Side-chain substitutions in an antibody Fv against a DUF2188 protein

The starting design was an antibody Fv modelled against a DUF2188 domain-containing protein from Actinomycetes. It sat across a helical stretch of the target and the neighbouring C-terminal strand and tail. Nothing was assayed: every structure and every effect on binding described here was predicted by a model.

Target sequence: MAWSWKLEKADGQDAGAAEETFPTRSDAESWLGENWRDLRADGVERVVLLDDGAAVYTMSLDEA

Starting design: VH: QVQLQQSGAEVKKPGSSVKVSCKASGGNFSTNAFSWVRQAPGQGLEWMGGIVLIFDTINYAQKFQGRVTITADESTSTAYMELSSLRSEDTAVYYCAQARFAGYDFDYWGKGTLVTVSS VL: SYVLTQPPSASGTPGQRVAISCSGSNSNIGGYSVHWYQQLPGAAPKLLIYSNNKRPSGVPDRFSGSNSGTSASLAISRLQSEDEADYYCAAGKTLRTPLVFGGGTKVTVL

This is the structural model for those sequences.
């Protein structure tokens, strides 16, 4: 069981997954809080939270 | 791009409560973490607690547990901090501060709300 | 009851390097994400360094942060008169754990 992030660039382009996996949802969400700026610098615009590969939600890293 | 507008200064008596508001403009309110940080005159910064709606997370500093209530209203993009059982040592400037995704890297700060507690 | 300790003051002349330490009440500050805030007189705090050593956009590269595991530090190189302010370290990852501020360091430019 592993939580992870799928990364998406402009126009919905798949940027792969973040290398990190997490034992809990809250660990994954904490990692996002520390790393979203680096993801933005790499061109990531959206992230999808995965629970063993199943999408739970999608969030934009841009302003609303 | 985000601006945080806090409610005005208040003068309170010991034993009463105060509720300070922080209206956010810009950004996505539900994904932003809002913390409350106070500063007594001539003193340092003190984190009181915070809230982020999308992660369903509210947390308080142990010192304020039981006296502080932090809420947020997505429909008005407003975060609130209520401090009860006020004492003279609660006289301080109360700041709201915003970071994304439950963070503590506060990009945006309100201008502060002076709360004065006196007899 | 985790406590962060900073020196209460530091000073330098223009052009010098000033460093401000931040140490935890245990000796393992390396297990924390450390942020630094600048507070100019009469103003709200401003984020200066996040996640130990990263600068937000608009912060000059003469500000740098580090976390050695036993102590965190903010360095101000090429000190300027506008750097006269209070500086606070803060330790915490996210809202799931509490944030703690240091007591602050007043930097005076001589």
């Amino acid at each position: 069981m592993a939580w992870s992030w799928k990364l998406e660039k402009a126009d919905g382009q798949d940027a792969g997954a973040a290398e990190e996996t997490f034992p809990t949802r809250s660990d994954a969400e904490s990692w996002l809080g520390e790393n979203w700026r680096d993801l933005r610098a790499d061109g990531v615009e959206r992230v999808v939270l995965l629970d063993d590969g199943a999408a739970v939600y999608t969030m934009s890293l841009d302003e609303a | 791009q985000v601006q945080l507008q806090q409610s005005g200064a208040e003068v309170k008596k010991p034993g009463s409560s105060v509720k300070v508001s922080c209206k956010a403009s810009g950004g996505n309110f539900s994904t932003n973490a809002f913390s409350w940080v106070r500063q007594a005159p001539g003193q340092g910064l003190e984190w009181m607690g915070g809230i982020v709606l999308i992660f369903d997370t509210i947390n308080y500093a142990q010192k304020f547990q039981g006296r502080v209530t932090i809420t947020a209203d997505e429909s008005t993009s407003t975060a609130y901090m209520e401090l009860s059982s006020l004492r003279s040592e609660d006289t301080a400037v109360y700041y709201c501060a915003q970071a994304r995704f439950a963070g503590y890297d506060f990009d945006y700060w309100g201008k502060g709300t002076l709360v004065t507690v006196s007899s | 009851s985790y406590v962060l300790t900073q020196p209460p003051s530091a000073s330098g002349t223009p052009g010098q390097r000033v460093a401000i330490s931040c140490s935890g009440s245990n000796s393992n500050i390396g297990g924390y994400s450390v942020h630094w805030y600048q507070q100019l007189p009469g103003a709200a705090p401003k984020l200066l360094i996040y996640s130990n050593n990263k600068r937000p956009s608009g912060v000059p590269d003469r500000f740098s942060g580090s976390n050695s595991g036993t102590s965190a530090s903010l360095a101000i190189s090429r000190l300027q008169s506008e750097d006269e302010a209070d500086y606070y370290c803060a330790a915490g990852k996210t809202l799931r754990t509490p944030l703690v501020f240091g007591g602050g360091t007043k930097v005076t430019v001589l």

Residues are numbered sequentially along each chain, not by an antibody scheme. Binder residues are marked heavy or light, and all others belong to the target.

The heavy chain covered a hydrophobic patch. From CDR-H3, heavy F101 lay against L32, W36, M59 and L61, while heavy R100 reached the backbone near the target's tail. Heavy T31, I54 and F55 gathered around M59, and heavy D105 and D107 formed salt bridges with R37. The light chain faced polar helical residues, including S26, E29, S30, E34 and D38. This design was the first baseline, and a variant replaced the baseline only when predicted to bind better.

The first variant combined heavy F101R, at the hydrophobic patch, with light T94I, at a threonine that touched S30. The mutant was expected to bind less avidly than the baseline. The model could not place it reliably, so its contacts were unknown. Putting a charge among nonpolar side chains was a plausible cost.

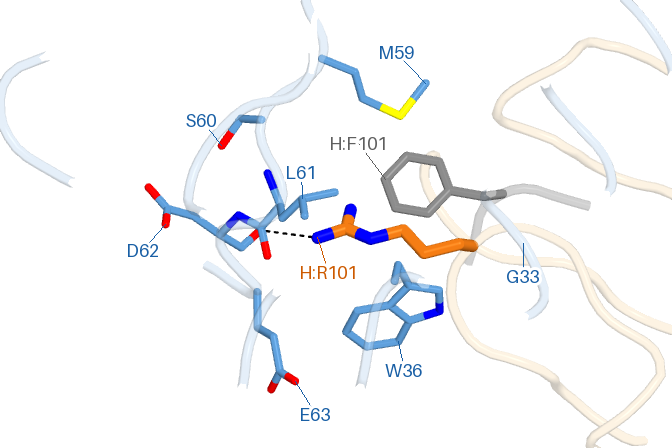
Heavy F101R is shown near W36, M59 and L61, with the old side chain gray, the new one orange and target residues blue. The close-ups each come from a single predicted structure, whose polar contacts are dashed; the text goes by what most predictions agree on, which may be fewer bonds.

Heavy R100V replaced the arginine that lay against W36 and L61 and hydrogen-bonded to the backbone of S60 and L61, while light K54H replaced the salt-bridge partner of D38. According to the model, the pair likely diminished binding. No dependable pose emerged. Valine would relieve the arginine's closeness to the like-charged R40, but its side chain cannot donate hydrogen bonds.

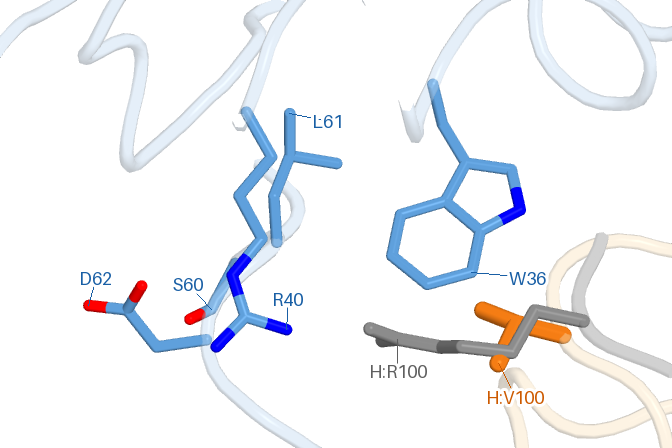
Heavy R100V is shown with W36, R40, S60 and L61.

Heavy T31L and light Y50E altered residues resting on M59 and R37, respectively. The predicted outcome for binding was a decline. Although glutamate might in principle pair with R37, the complex was too uncertain to show such a bridge or explain the result.

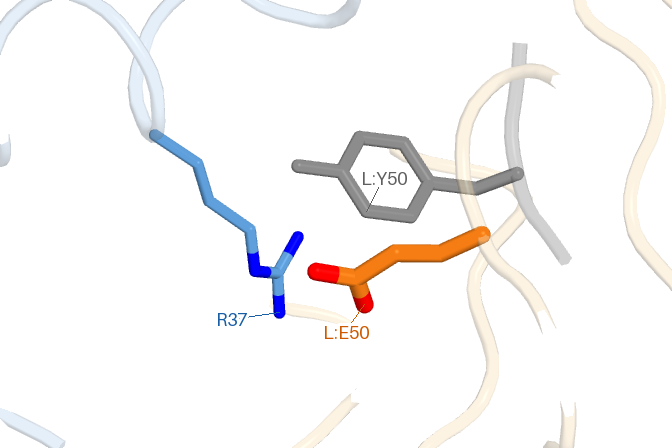
Light Y50E is shown beside R37.

The next variant carried heavy N28F, R100I and D107Q. The asparagine had no steady contact, the arginine held W36 and the tail backbone, and the aspartate paired with R37. The computed interface was likely worse than that of the baseline. Its geometry was unresolved, but giving up two polar attachments at once may have been responsible.

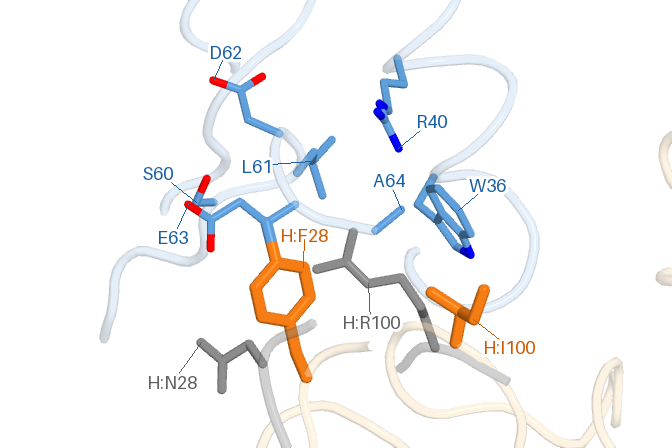
Heavy R100I and N28F are shown with W36, R40 and the stretch from S60 to A64.

Heavy N28L and light L95Y changed two residues without steady contacts, and heavy D105Q changed one partner of R37. This mutant was expected to bind more avidly, and it became the baseline. Heavy Q105 hydrogen-bonded to the backbone of G33, light Y95 rested on S26, and heavy L28 grazed D62 and A64. Heavy R100 moved away from R40 and exchanged its backbone bond to S60 for one to D62, while light K93 gained a salt bridge with E34. The broader footprint probably helped, though no single substitution could be credited.

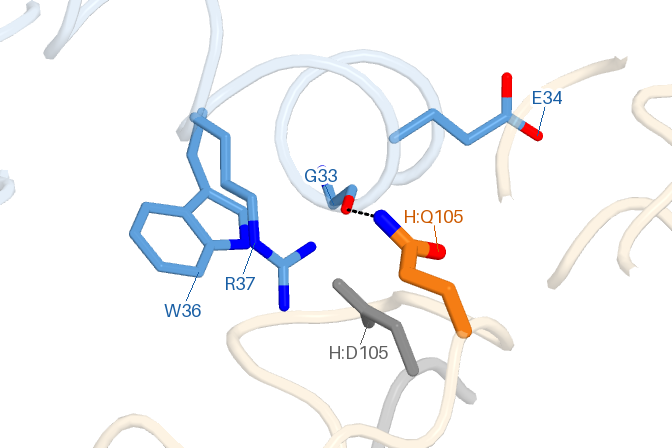
Heavy D105Q is shown with G33, E34, W36 and R37.

Heavy R100F replaced the arginine now bonded to the backbone of L61 and D62, and light Y95I replaced the tyrosine on S26. By the model's account, binding was likely much diminished. The phenylalanine kept the contact with W36 but made no backbone bonds, and the isoleucine found no steady partner. Covering W36 was apparently not enough to offset these losses.

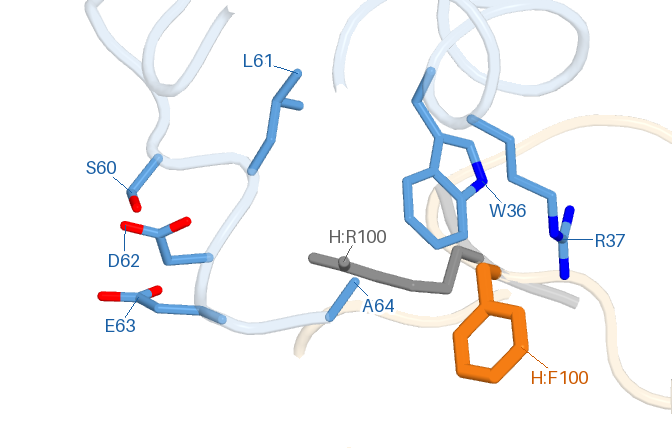
Heavy R100F is shown with W36, L61 and D62.

Three substitutions were then made together: heavy L28I, at the leucine grazing D62 and A64; light Y50Q, at the framework tyrosine on R37; and light K93Y, at the lysine paired with E34. The predicted outcome was a large improvement, and all three were carried forward. Heavy I28 settled against E63 and A64. Light Q50 hydrogen-bonded to the backbone of E34, light S51 gained a bond to the same residue, and light T94 met S26 and D27. Light Y93 only brushed D27 and S30. A closer fit at the tail and new hydrogen bonds around E34 seemed to outweigh the loss of charge pairing.

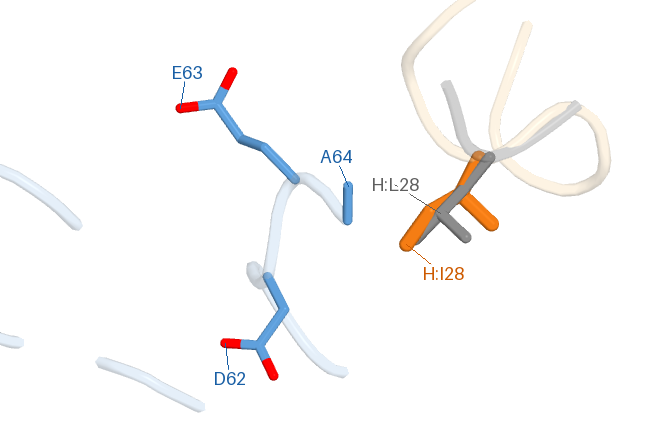
Heavy L28I is shown with D62, E63 and A64.

Heavy A102Q enlarged a residue that skimmed E29, S30 and G33. It came with light S51N, at a partner of E34, and light Y95Q, at a tyrosine that now touched S26 and hydrogen-bonded to E29 and, through its own backbone, S30. The modelled interface was likely far worse than that of the baseline. With no reliable structure, crowding of the helix and loss of the tyrosine ring remained only possible causes.

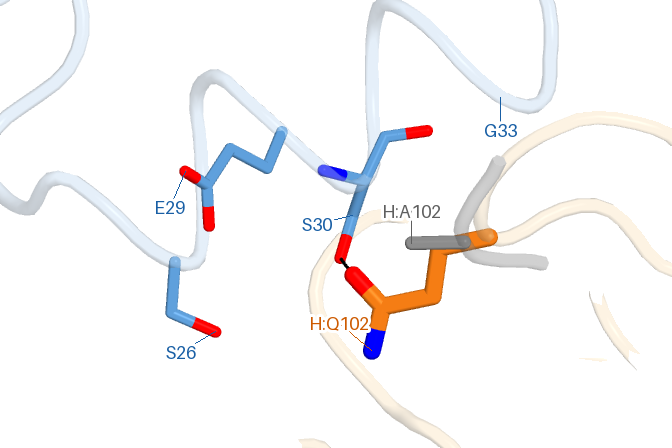
Heavy A102Q is shown with S26, E29, S30 and G33.

Heavy Q105R and light Y95K put positive charges in place of the glutamine against G33 and E34 and the tyrosine against S26, E29 and S30. The mutant was expected to bind much less avidly, and the model found no convincing placement for it. Nearby glutamates evidently did not guarantee that basic side chains would fit.

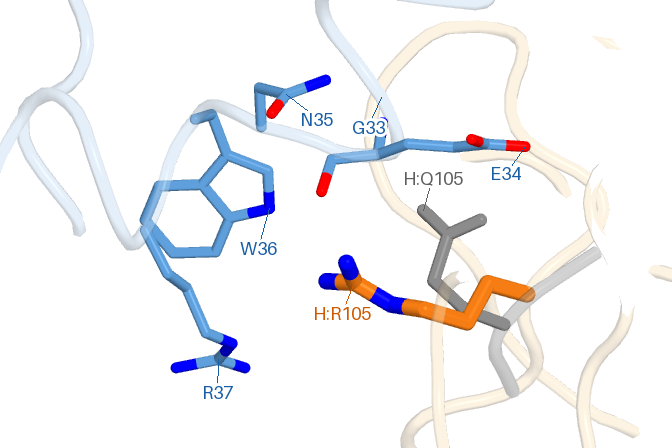
Heavy Q105R is shown near G33, E34 and R37, with the variant laid onto the earlier design's pose.

Heavy I54Y and F101V changed residues on M59 and the wider hydrophobic patch, and light R96Y changed one on S26. The model indicated that together they likely weakened binding greatly. The contacts could not be established, but valine was probably too small to fill the space among L32, W36, M59 and L61.

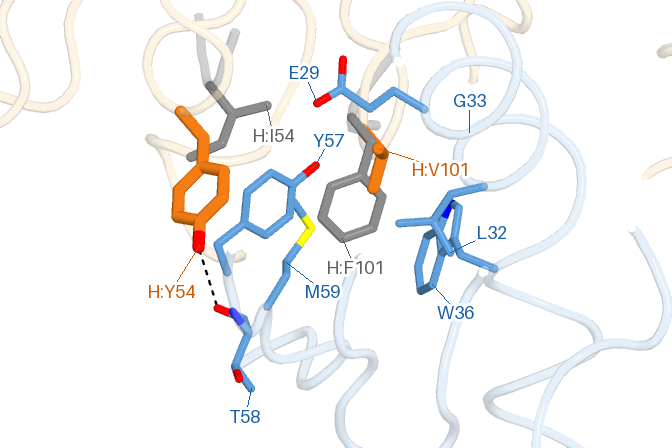
Heavy F101V and I54Y are shown with L32, W36, Y57 and M59.

Heavy R100Q, at the arginine holding W36 and the tail backbone, was joined by heavy Y108R, at a tyrosine grazing R37, and light S33D, at a serine bonded to E34. The computed result was a steep decline in binding, with no trustworthy pose. Besides losing the arginine's reach, the variant may have set like charges beside both R37 and E34.

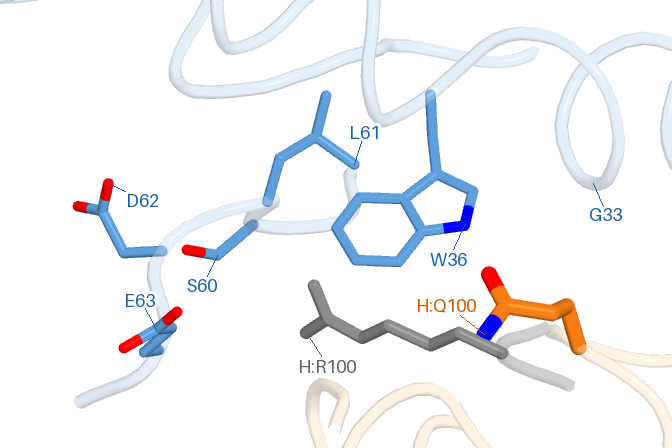
Heavy R100Q is shown with W36, L61 and D62.

Heavy D107E lengthened the partner of R37, light S51Q lengthened a partner of E34, and light T94V removed the hydroxyl from a residue on S26 and D27. The predicted interface was likely poorer than that of the baseline. The R37 salt bridge survived, and the backbone of light V94 bonded to S30. Light Q51 bonded to the backbone of E34, but light Q50 and heavy Q105 lost their contacts with that residue, suggesting that the longer side chain displaced its neighbours.

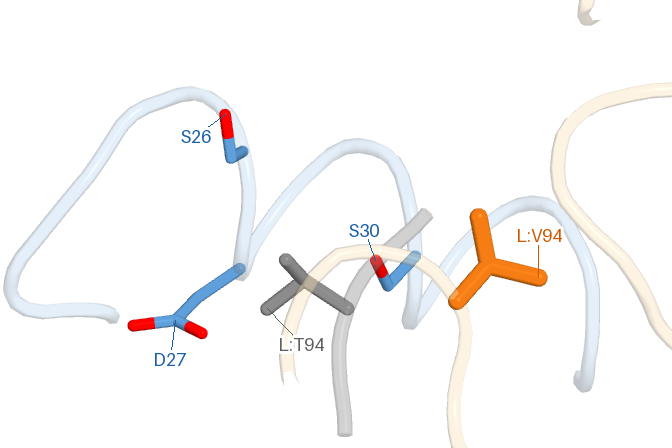
Light T94V is shown with S26, D27 and S30.

Heavy M100 and light T95 were introduced next, through heavy R100M at the link to W36, L61 and D62, and light Y95T at the link to S26, E29 and S30. This mutant was expected to bind far less avidly than the baseline. Its position on the target was uncertain. Methionine offers much of arginine's length without its hydrogen-bond donors, and threonine lacks tyrosine's reach, so either could have contributed.

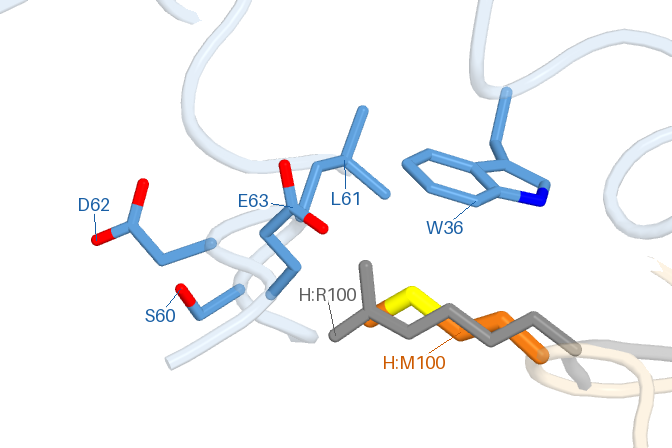
Heavy R100M is shown with W36 and the stretch from S60 to E63.

Heavy G27S changed a glycine in slight contact with E63, and light Y95F removed the hydroxyl from the tyrosine bonded to E29. In the model, this likely diminished binding. The serine still only skimmed E63. The phenylalanine lay against S26, E29 and S30 without either of the tyrosine's hydrogen bonds, and light T94 and R96 came away from S26. This pointed to a role for the hydroxyl, although the variant did not isolate it.

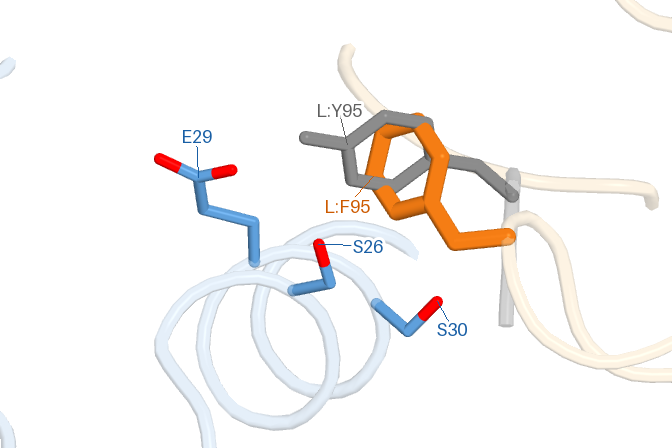
Light Y95F is shown with S26, E29 and S30.

Heavy D107Y replaced the aspartate paired with R37, and light Y93R replaced the tyrosine brushing D27 and S30. The predicted outcome was an improvement, and this variant became the baseline. Heavy Y107 lay against R37, while light R93 made only glancing contact with S30. An aromatic ring can associate favorably with arginine, which may have compensated for the salt bridge. The more positive net charge may also have suited this acidic target.

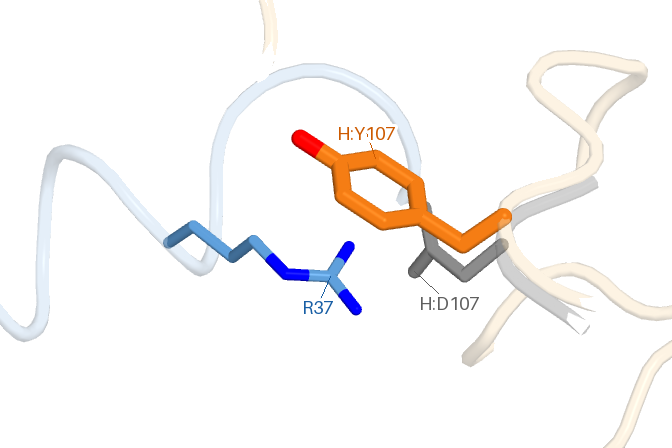
Heavy D107Y is shown beside R37.

Heavy I28Y altered the contact with E63 and A64, heavy R100I the contact with W36 and the tail backbone, and light S51R a hydrogen bond to E34. The computed interface was likely much worse than that of the baseline. No pose was dependable, but the result agreed with every earlier variant that had removed heavy R100.

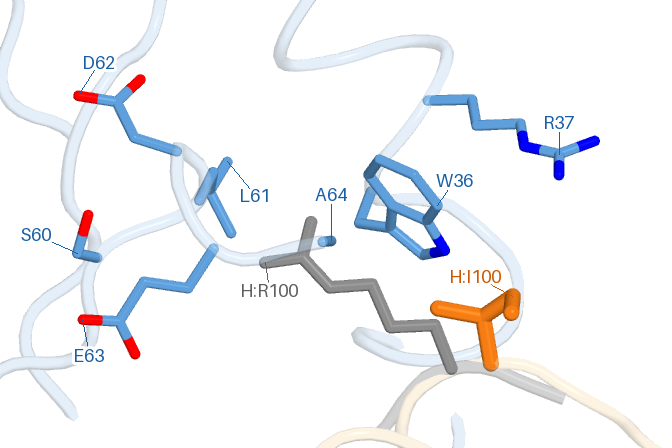
Heavy R100I is shown with W36, L61 and D62.

Heavy I54F enlarged a residue on M59, and heavy Y108R replaced the tyrosine at the edge of R37. The mutant was expected to bind less avidly. Heavy F54 still touched M59, but heavy R108 had no steady contact and heavy Y107 lost its hold on R37. The added positive charge may have disturbed that neighbouring interaction.

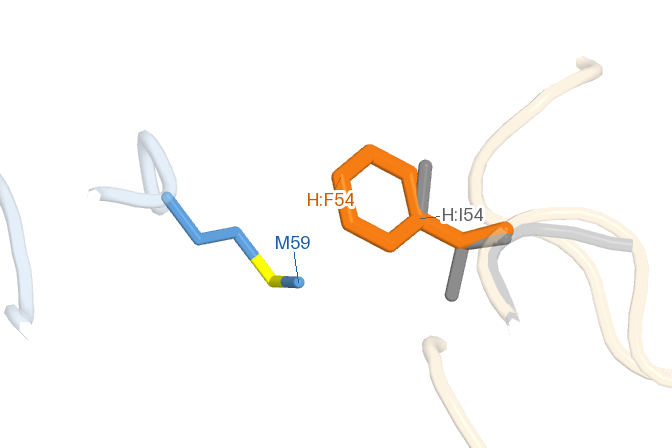
Heavy I54F is shown beside M59.

Heavy Y107G removed the ring on R37, and light Y95L restored the original leucine in place of the tyrosine on S26, E29 and S30. The model suggested that binding likely fell sharply. The glycine made no steady contact, and the leucine touched only E29. Heavy F55 also lost Y57 and heavy F101 lost L32, so the two tyrosines may have helped to seat the whole Fv.

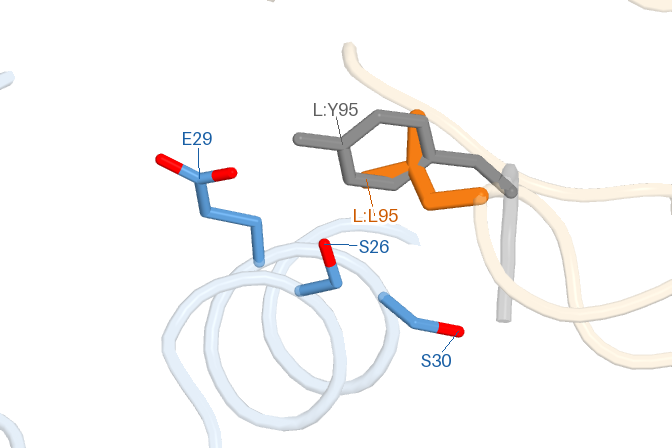
Light Y95L is shown with S26, E29 and S30.

The best design overall was therefore the baseline established by heavy D107Y and light Y93R. Relative to the start, it carried heavy N28I, D105Q and D107Y and light Y50Q, K93R and L95Y. It was predicted to bind far better than the starting design, and its interface was modelled with confidence.

Final design: VH: QVQLQQSGAEVKKPGSSVKVSCKASGGIFSTNAFSWVRQAPGQGLEWMGGIVLIFDTINYAQKFQGRVTITADESTSTAYMELSSLRSEDTAVYYCAQARFAGYQFYYWGKGTLVTVSS VL: SYVLTQPPSASGTPGQRVAISCSGSNSNIGGYSVHWYQQLPGAAPKLLIQSNNKRPSGVPDRFSGSNSGTSASLAISRLQSEDEADYYCAAGRTYRTPLVFGGGTKVTVL

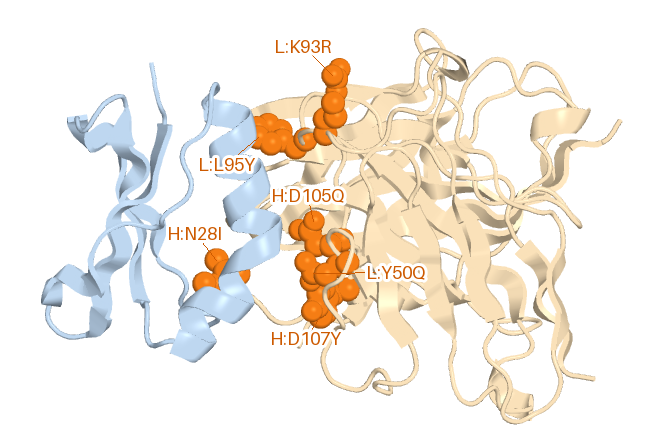
The whole final complex is shown with the target pale blue, the binder pale orange and the side chains that differ from the start as orange spheres.

Because substitutions always came in groups, the preferences at individual positions are inferences. At the centre, the predictions favored a large aromatic side chain at heavy 101 against L32, W36, M59 and L61, with nonpolar heavy I54 and F55 around M59. They favored arginine at heavy 100, which could both lie on W36 and hydrogen-bond to the tail backbone. Around this core, they favored isoleucine at heavy 28 against the end of the tail, glutamine at heavy 105 for the G33 backbone, and tyrosine at heavy 107 against R37.

On the light chain, the predictions favored neutral hydrogen-bonding groups around E34, supplied by light S33, Q50 and S51, together with light K54 opposite D38. At light 95 they favored tyrosine, with both ring and hydroxyl, over S26, E29 and S30. They disfavored variants that replaced heavy R100, heavy F101 or light Y95, enlarged heavy A102 or light S51, or introduced charge at heavy 105, heavy 108 or light 33. On the whole, the modelled target rewarded close packing and well-placed hydrogen bonds more than the preservation of every salt bridge.